# Reading a nanobody interface with TctD

A protein surface that mixes acidic side chains, amides and nonpolar groups poses a chemical problem: a binder must cover the greasy parts while compensating polar groups for the water it displaces. Here that surface belongs to TctD, the tricarboxylate transport transcriptional regulator, and the binder is a 119-residue nanobody. Every structure and binding verdict below comes from computation rather than experiment.

Target sequence: MRVLVVEDTADIAEAIVMRFEKIGHAVDWEANGRTAAELLQVQAYDLVILDLTLPGEDGLALLRNLRARRQKTPVLVITARSAVDERVSALDLGADDYLTKPFDFRELEARSRALLRRSAGLSDNMLRVGPLTIDRAGRVASIGDRPLNLTRRELTVLEILAARPDRIVPKEELVEQLFNFDQEPSPNAVEQFVARLRRKLADAPIEIRTLRGLGYQLAAT

Starting nanobody: QLQLVESGGGLVQAGGSLRLSCTASGRYLRMGWFRQGPGKEREFVALITVSTESTYYADSVKGRFTISRDNAKNTLYLQMNSLKSEDTAVYYCAAASPSPERRGLSLYWGKGTRVTVSS

This is the structural model for those sequences.
């Protein structure tokens, strides 16, 4: 899943980014609330982690703008203030959850996971293709009761395919979804992820189909 | 480094048409147009994805504006038809591309091209 971190303090932002990337999420970071609001118009996100202590009132303005455009993207708010009035104001403006600084990163991760599950809904959070199930927020894929041993990128590819079981997903779209400045996958890298996934799925009644020139499709056999 | 150069702005009568261009250098995943009218915040106009060429439009321009791309020239276009006075704005080319200074995607902007629609 993809996460936007809006935080002007680089050390805090990098720590959040590193933790969510380690779990297997794609993460973008913006230090400016206005720039983040513009990015949200060209890139879809499954979660926004928003520090309200951005310069001026840029954090509240971002939240207000996002909800005025009827965007339902979950927002986890972080702030240095713990006053009840501030917490109520953020929730009234459409924040989905709230953390105060200093915070435990394990708590941040747990709250984020809960919001990711709510964003997808129970049925949308659990992807099913034949015996394959994927807990999107929990980052676990299984065949029946048997967990698959997938890398972060393999799970992301499988998740994208399983979210659209009746559609062909272009190879270039997989590259875009896996795109990351530090680890820019090529179309050939996507082919290797698919090959590894095929081997890990070989004993199950599901397959990843290659449609020449068009892309990939996950289907139950 | 990603650079974006807009052109094609100008003065046009209401009901008229205009075509904007944006030439990009460097890598990008998504390109689009934003605009900023007098005294207003910059607002989204249109988006095209590079890989699938899927297009998205703001409600205010649907059916009147068409975004397209020439892959060989690395050039983005905005065809604007049936122009109205409220379309008067500075139009900015934007691209989502990796940031050399931050992890993940950032938006990059051109300097803008002015469109004035007279009544």

Numbering is sequential along each chain and follows no antibody scheme. All substitutions are in the binder, whose variable loops are CDR1, CDR2 and CDR3. Each mutant is built from, and compared with, the baseline: the best design so far.

## 1. p.Ser51Arg

A colleague thinks p.Ser51Arg binds more poorly than the baseline; do the predictions agree? Yes, predicted binding is weaker.

Ser51, in CDR2, rests against target Glu172 and hydrogen-bonds to target Glu176. Arginine might seem a natural partner for these acids, but the mutant cannot be placed reliably on the target. Its bulk may outweigh its favorable charge. Ser51 stays.

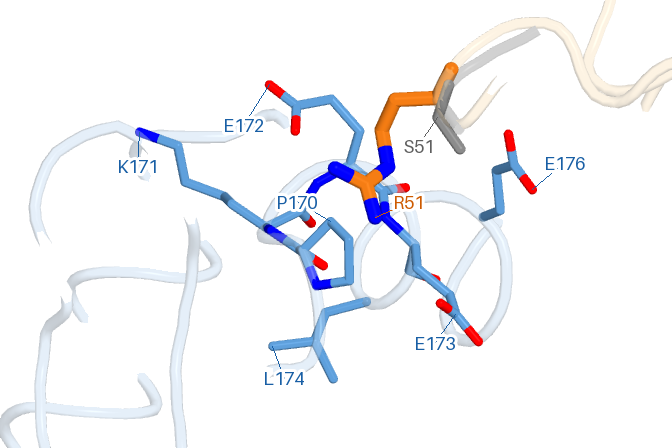
Close-up of p.Ser51Arg, laid onto the earlier pose near target Glu172 and Glu176, with the old side chain gray, the new one orange and target residues blue. Each close-up shows one of several predicted models, with close polar atoms joined by dashes; the text counts only contacts that most of the models share.

## 2. p.Tyr28Thr + p.Arg30Lys

Is binding impaired by p.Tyr28Thr + p.Arg30Lys? Not at all; it is predicted to be enhanced.

Both positions lie in CDR1. Neither tyrosine nor threonine at 28 makes a lasting target contact. Arg30 hydrogen-bonds to target Gln43, and Lys30 keeps that bond while adding one to the backbone of target Val42. The extra bond is a plausible explanation, although the substitutions are not tested separately. Both enter the baseline.

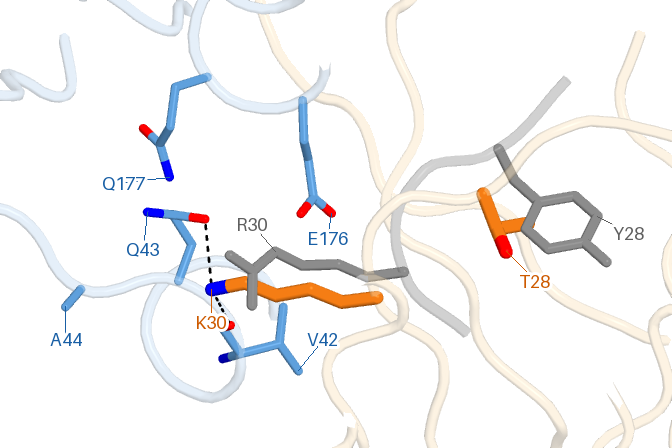
Close-up of p.Tyr28Thr + p.Arg30Lys with target Val42, Gln43 and Glu176.

## 3. p.Leu47Ile + p.Leu107Lys

Is p.Leu47Ile + p.Leu107Lys expected to enhance or reduce affinity? It is expected to reduce it greatly.

Leu47, at the edge of CDR2, lies against target Val42, while Leu107, late in CDR3, covers target Glu38 and Leu39. The mutant has no convincing bound arrangement. Burying lysine's charge may be costly even beside a glutamate, and isoleucine's different branching may also fit badly. Both leucines stay.

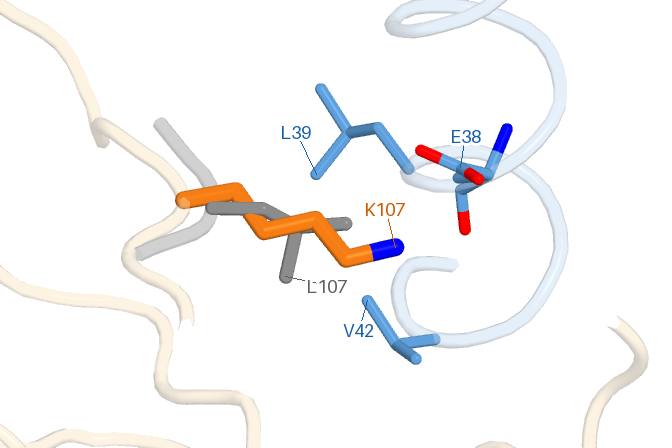
Close-up of p.Leu107Lys, laid onto the earlier pose, with target Glu38, Leu39 and Val42.

## 4. p.Leu29Asp + p.Ser99Leu

Suppose someone swaps in p.Leu29Asp + p.Ser99Leu: is that an upgrade for binding? No, it is a large predicted downgrade.

Leu29 in CDR1 contacts target Glu176 and Phe179, whereas Ser99 in CDR3 has no consistent partner. The mutant's placement is uncertain. Repulsion between Asp29 and target Glu176 is a reasonable suspect, but Leu99 cannot be cleared. Neither is kept.

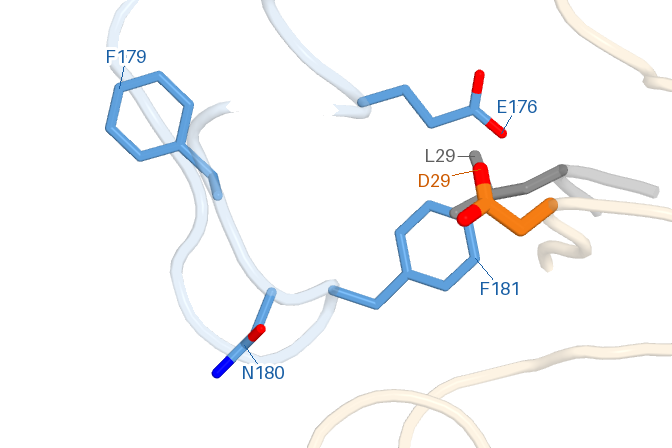
Close-up of p.Leu29Asp with target Glu176 and Phe179.

## 5. p.Pro98Arg

Does the nanobody bind better with p.Pro98Arg? No, predicted binding is about the same.

Pro98 in CDR3 sits against target Phe179. Arginine keeps that contact and also reaches target Asp182 and Gln183. The cost of ordering a flexible side chain may cancel the wider contact. The baseline is unchanged.

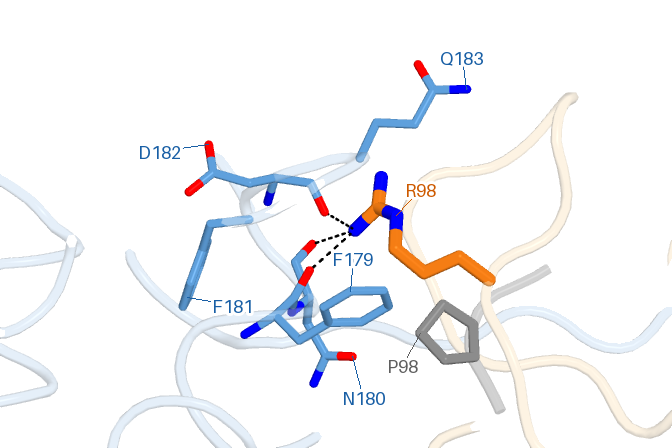
Close-up of p.Pro98Arg with target Phe179, Asp182 and Gln183.

## 6. p.Lys30Ser

Is a colleague right to think that p.Lys30Ser weakens binding? Yes, by a wide margin in the prediction.

Lys30 hydrogen-bonds to target Gln43 and the backbone of target Val42. Serine is probably too short to reach these partners, and no dependable complex emerges. Lys30 stays.

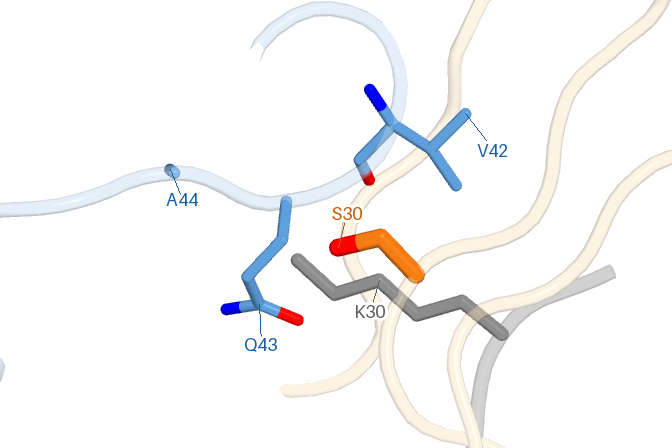
Close-up of p.Lys30Ser with target Val42, Gln43 and Ala44.

## 7. p.Thr49Tyr

Is binding impaired by p.Thr49Tyr? Yes, it is predicted to be severely impaired.

Thr49 in CDR2 only grazes target Glu176, yet with tyrosine the binder finds no clear position on the target. Losing so faint a contact hardly explains this; perhaps the ring crowds the interface or distorts the loop. Thr49 stays.

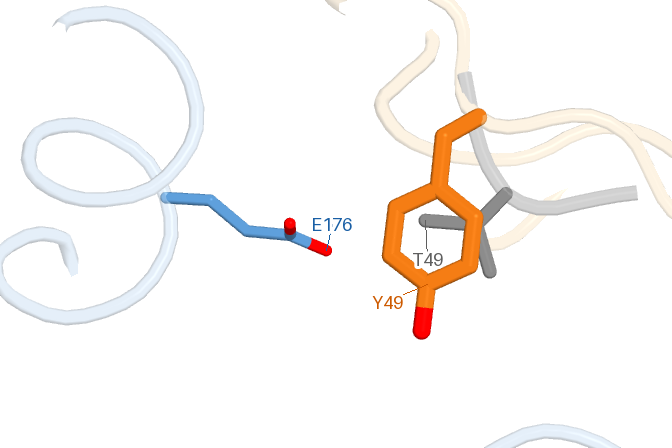
Close-up of p.Thr49Tyr with target Glu176.

## 8. p.Pro98Tyr

Should we expect p.Pro98Tyr to raise or lower affinity? It is expected to raise it.

Where proline meets only target Phe179, tyrosine also lies against target Asp182 and Gln183. Arginine reaches the same residues without benefit, so the flat, rigid ring may fit this surface better. The gain comes despite a lost salt bridge between binder Arg102 and target Glu30. Tyr98 joins the baseline.

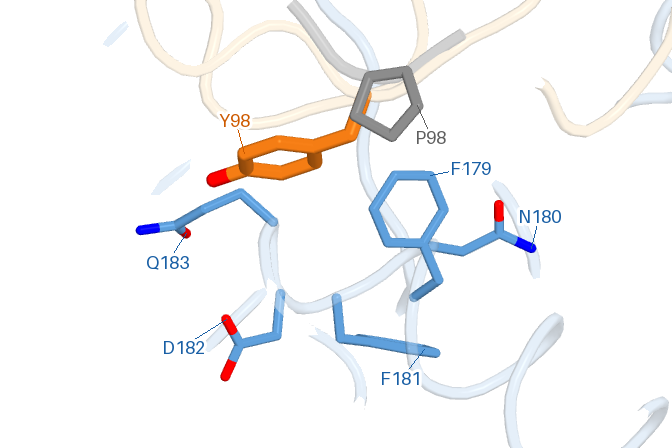
Close-up of p.Pro98Tyr with target Phe179, Asp182 and Gln183.

## 9. p.Ser51Gly + p.Ser106Ile

Would swapping in p.Ser51Gly + p.Ser106Ile be an upgrade? No, for predicted binding it is more of a wash.

Ser51 rests against target Glu176, and glycine engages the same residue through a backbone hydrogen bond. In CDR3, Ser106 brushes target Glu30, while isoleucine brushes both it and target Trp29. Little seems gained or lost, and neither is carried forward.

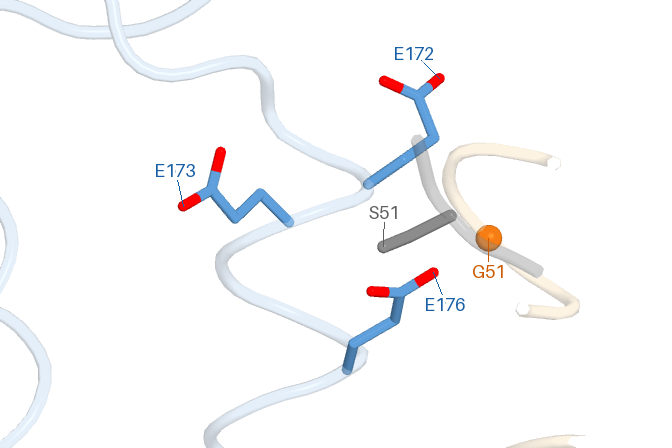
Close-up of p.Ser51Gly with target Glu172, Glu173 and Glu176.

## 10. p.Ala96Leu

Does the nanobody bind better with p.Ala96Leu? Yes, modelled binding is better.

Ala96, early in CDR3, has no persistent target contact. The longer leucine reaches target Gln43, plausibly filling space beside a residue that binder Lys30 already holds. Elsewhere, binder Arg102 regains its salt bridge to target Glu30, while binder Phe34 and Leu105 lose contact with target Gln41 and Gln43, respectively. Leu96 joins the baseline.

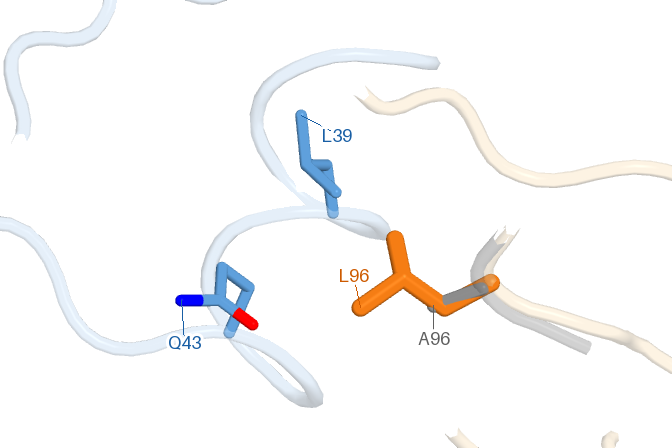
Close-up of p.Ala96Leu with target Leu39 and Gln43.

## 11. p.Tyr98Arg

Is it true, as a colleague thinks, that p.Tyr98Arg binds more poorly than the baseline? No, computed binding is comparable.

In this baseline, Tyr98 lies against target Phe181 and Asp182. Arginine contacts target Asn180 instead, and binder Ser51 loses its hydrogen bond to target Glu176. These contacts do not explain the tie, which suggests that tyrosine's advantage depends on its surroundings. Tyr98 stays.

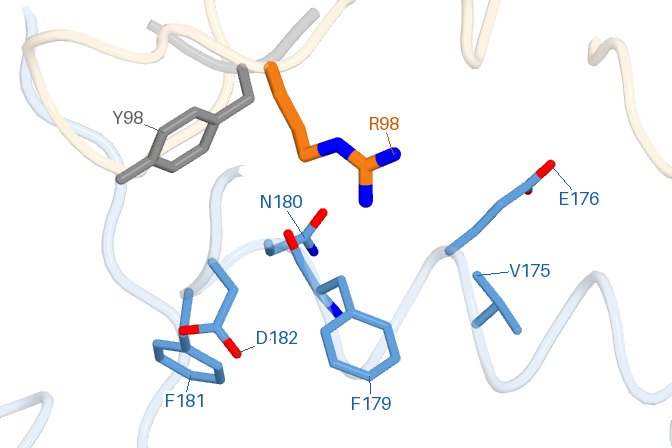
Close-up of p.Tyr98Arg with target Asn180, Phe181 and Asp182.

## 12. p.Ser97Ala

Is binding impaired by p.Ser97Ala? No, it is predicted to be preserved.

Neither residue at this CDR3 position holds a contact with the target, so the hydroxyl appears dispensable. With nothing gained, Ser97 stays.

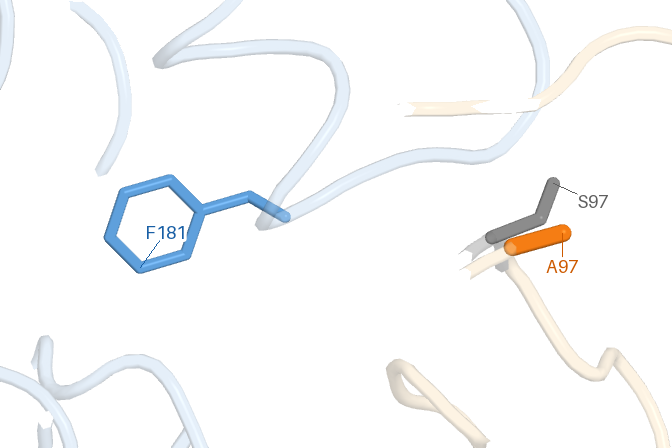
Close-up of p.Ser97Ala with target Phe181.

## 13. p.Ser97Ile + p.Tyr98Val

Is p.Ser97Ile + p.Tyr98Val expected to enhance or reduce affinity? It is expected to do neither.

Position 97 still lacks a regular partner. Val98 meets target Phe179 in place of Phe181 and Asp182, and binder Arg102 loses its hydrogen bond to the backbone of target Trp29. One nonpolar contact may stand in for another. The baseline is unchanged.

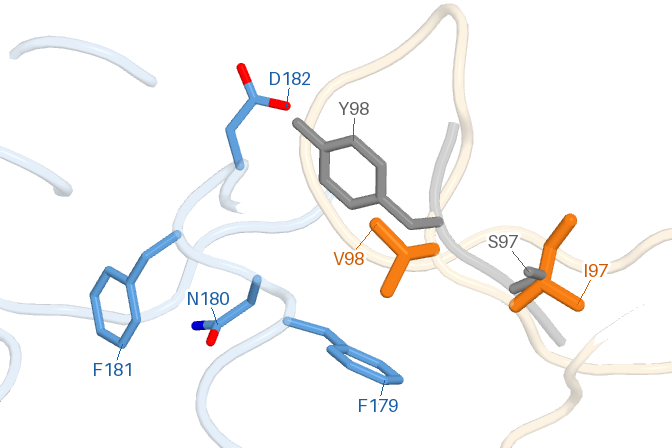
Close-up of p.Ser97Ile + p.Tyr98Val with target Phe179, Phe181 and Asp182.

## 14. p.Arg102Asn

Suppose someone introduces p.Arg102Asn: is that an upgrade for binding? No, the prediction is a wash.

Arg102 in CDR3 leans on target Trp29, hydrogen-bonds to its backbone and forms a salt bridge with target Glu30. Asparagine keeps both tryptophan contacts and gives up the bridge, which therefore seems to add little, perhaps because water competes for the charges. Arg102 stays.

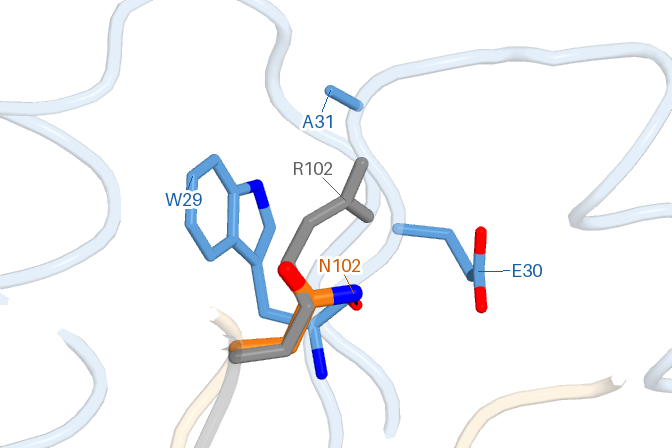
Close-up of p.Arg102Asn with target Trp29, Glu30 and Ala31.

## 15. p.Leu107Trp

Does the nanobody bind better with p.Leu107Trp? No, predicted binding is far worse.

Leu107 nestles against Glu38, Leu39 and Val42 on a target helix. With tryptophan, the complex cannot be modelled with confidence. The indole is probably too large, suggesting that shape matters here as well as hydrophobicity. Leu107 stays.

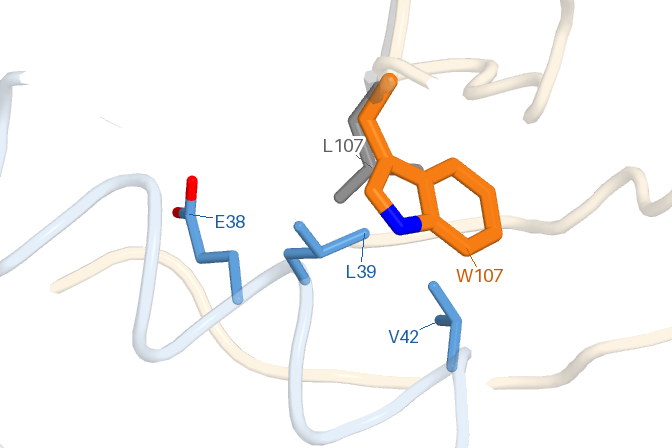
Close-up of p.Leu107Trp, laid onto the earlier pose, with target Glu38, Leu39 and Val42.

## 16. p.Leu29Asn

A colleague expects poorer binding from p.Leu29Asn; is that so? No, predicted binding is comparable.

Leu29 now rests on target Glu176, while asparagine only skims target Glu176, Phe179 and Asn180. Close nonpolar contact seems optional here. Tolerance of this neutral amide fits the idea that aspartate's charge hurts mutant 4, without proving it. Leu29 stays.

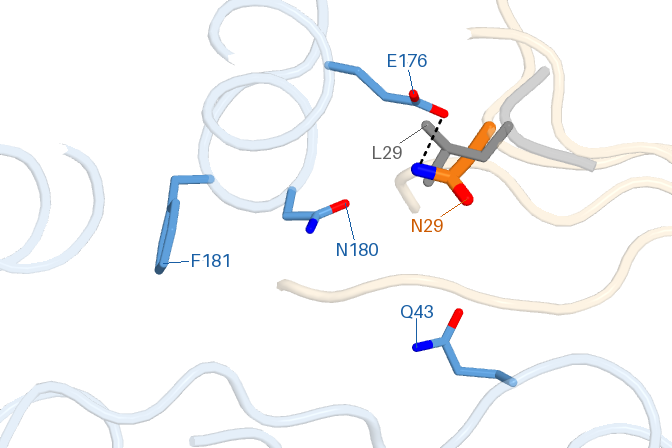
Close-up of p.Leu29Asn with target Glu176 and Asn180.

## 17. p.Lys30Tyr

Is binding impaired by p.Lys30Tyr? Yes, modelled binding is greatly impaired.

No trustworthy bound structure results. A rigid phenol probably cannot reproduce the hydrogen bonds that flexible, positively charged lysine makes to target Gln43 and the Val42 backbone. Lys30 stays.

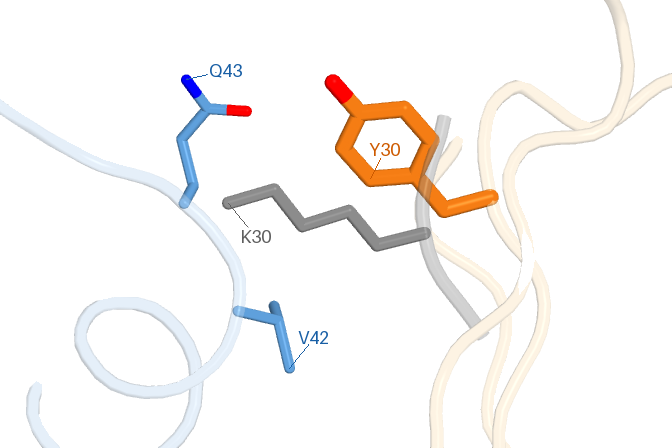
Close-up of p.Lys30Tyr with target Val42 and Gln43.

## What TctD wants from a binder

The best design is mutant 10, carrying p.Tyr28Thr + p.Arg30Lys + p.Ala96Leu + p.Pro98Tyr. Its predicted binding is far better than that of the start, and its interface is modelled with moderate confidence.

Final sequence: QLQLVESGGGLVQAGGSLRLSCTASGRTLKMGWFRQGPGKEREFVALITVSTESTYYADSVKGRFTISRDNAKNTLYLQMNSLKSEDTAVYYCAALSYSPERRGLSLYWGKGTRVTVSS

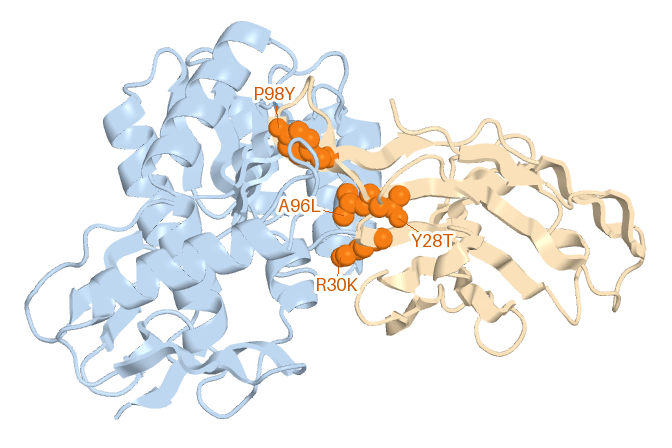
The whole final complex, with the target pale blue, the binder pale orange and side chains that differ from the start as orange spheres.

The predictions favor a close fit around the target stretch from Glu38 to Gln43. On the binder, that means lysine at 30 to donate hydrogen bonds, leucine at 96 against target Gln43, and a medium-sized nonpolar residue such as leucine at 107. Binder Phe34, Phe44 and Leu47 surround target Val42, while binder Trp109 and Arg42 meet target Glu38, the latter through a salt bridge. Binder Arg103 pairs with target Glu21, and binder Leu105 contacts target Arg2 and Asp28. None of these supporting residues is tested alone.

At binder position 98, the predictions favor tyrosine over proline, though arginine, or valine together with Ile97, does about as well once Leu96 is present. Positions 29 and 102 accept asparagine, and 97 appears permissive.

They disfavor serine or tyrosine at 30, tyrosine at 49, arginine at 51 and tryptophan at 107. Aspartate at 29 and lysine at 107 are also suspect, although each is seen only in a double mutant. On this acidic surface, the predictions appear to reward suitable reach and shape more than added positive charge.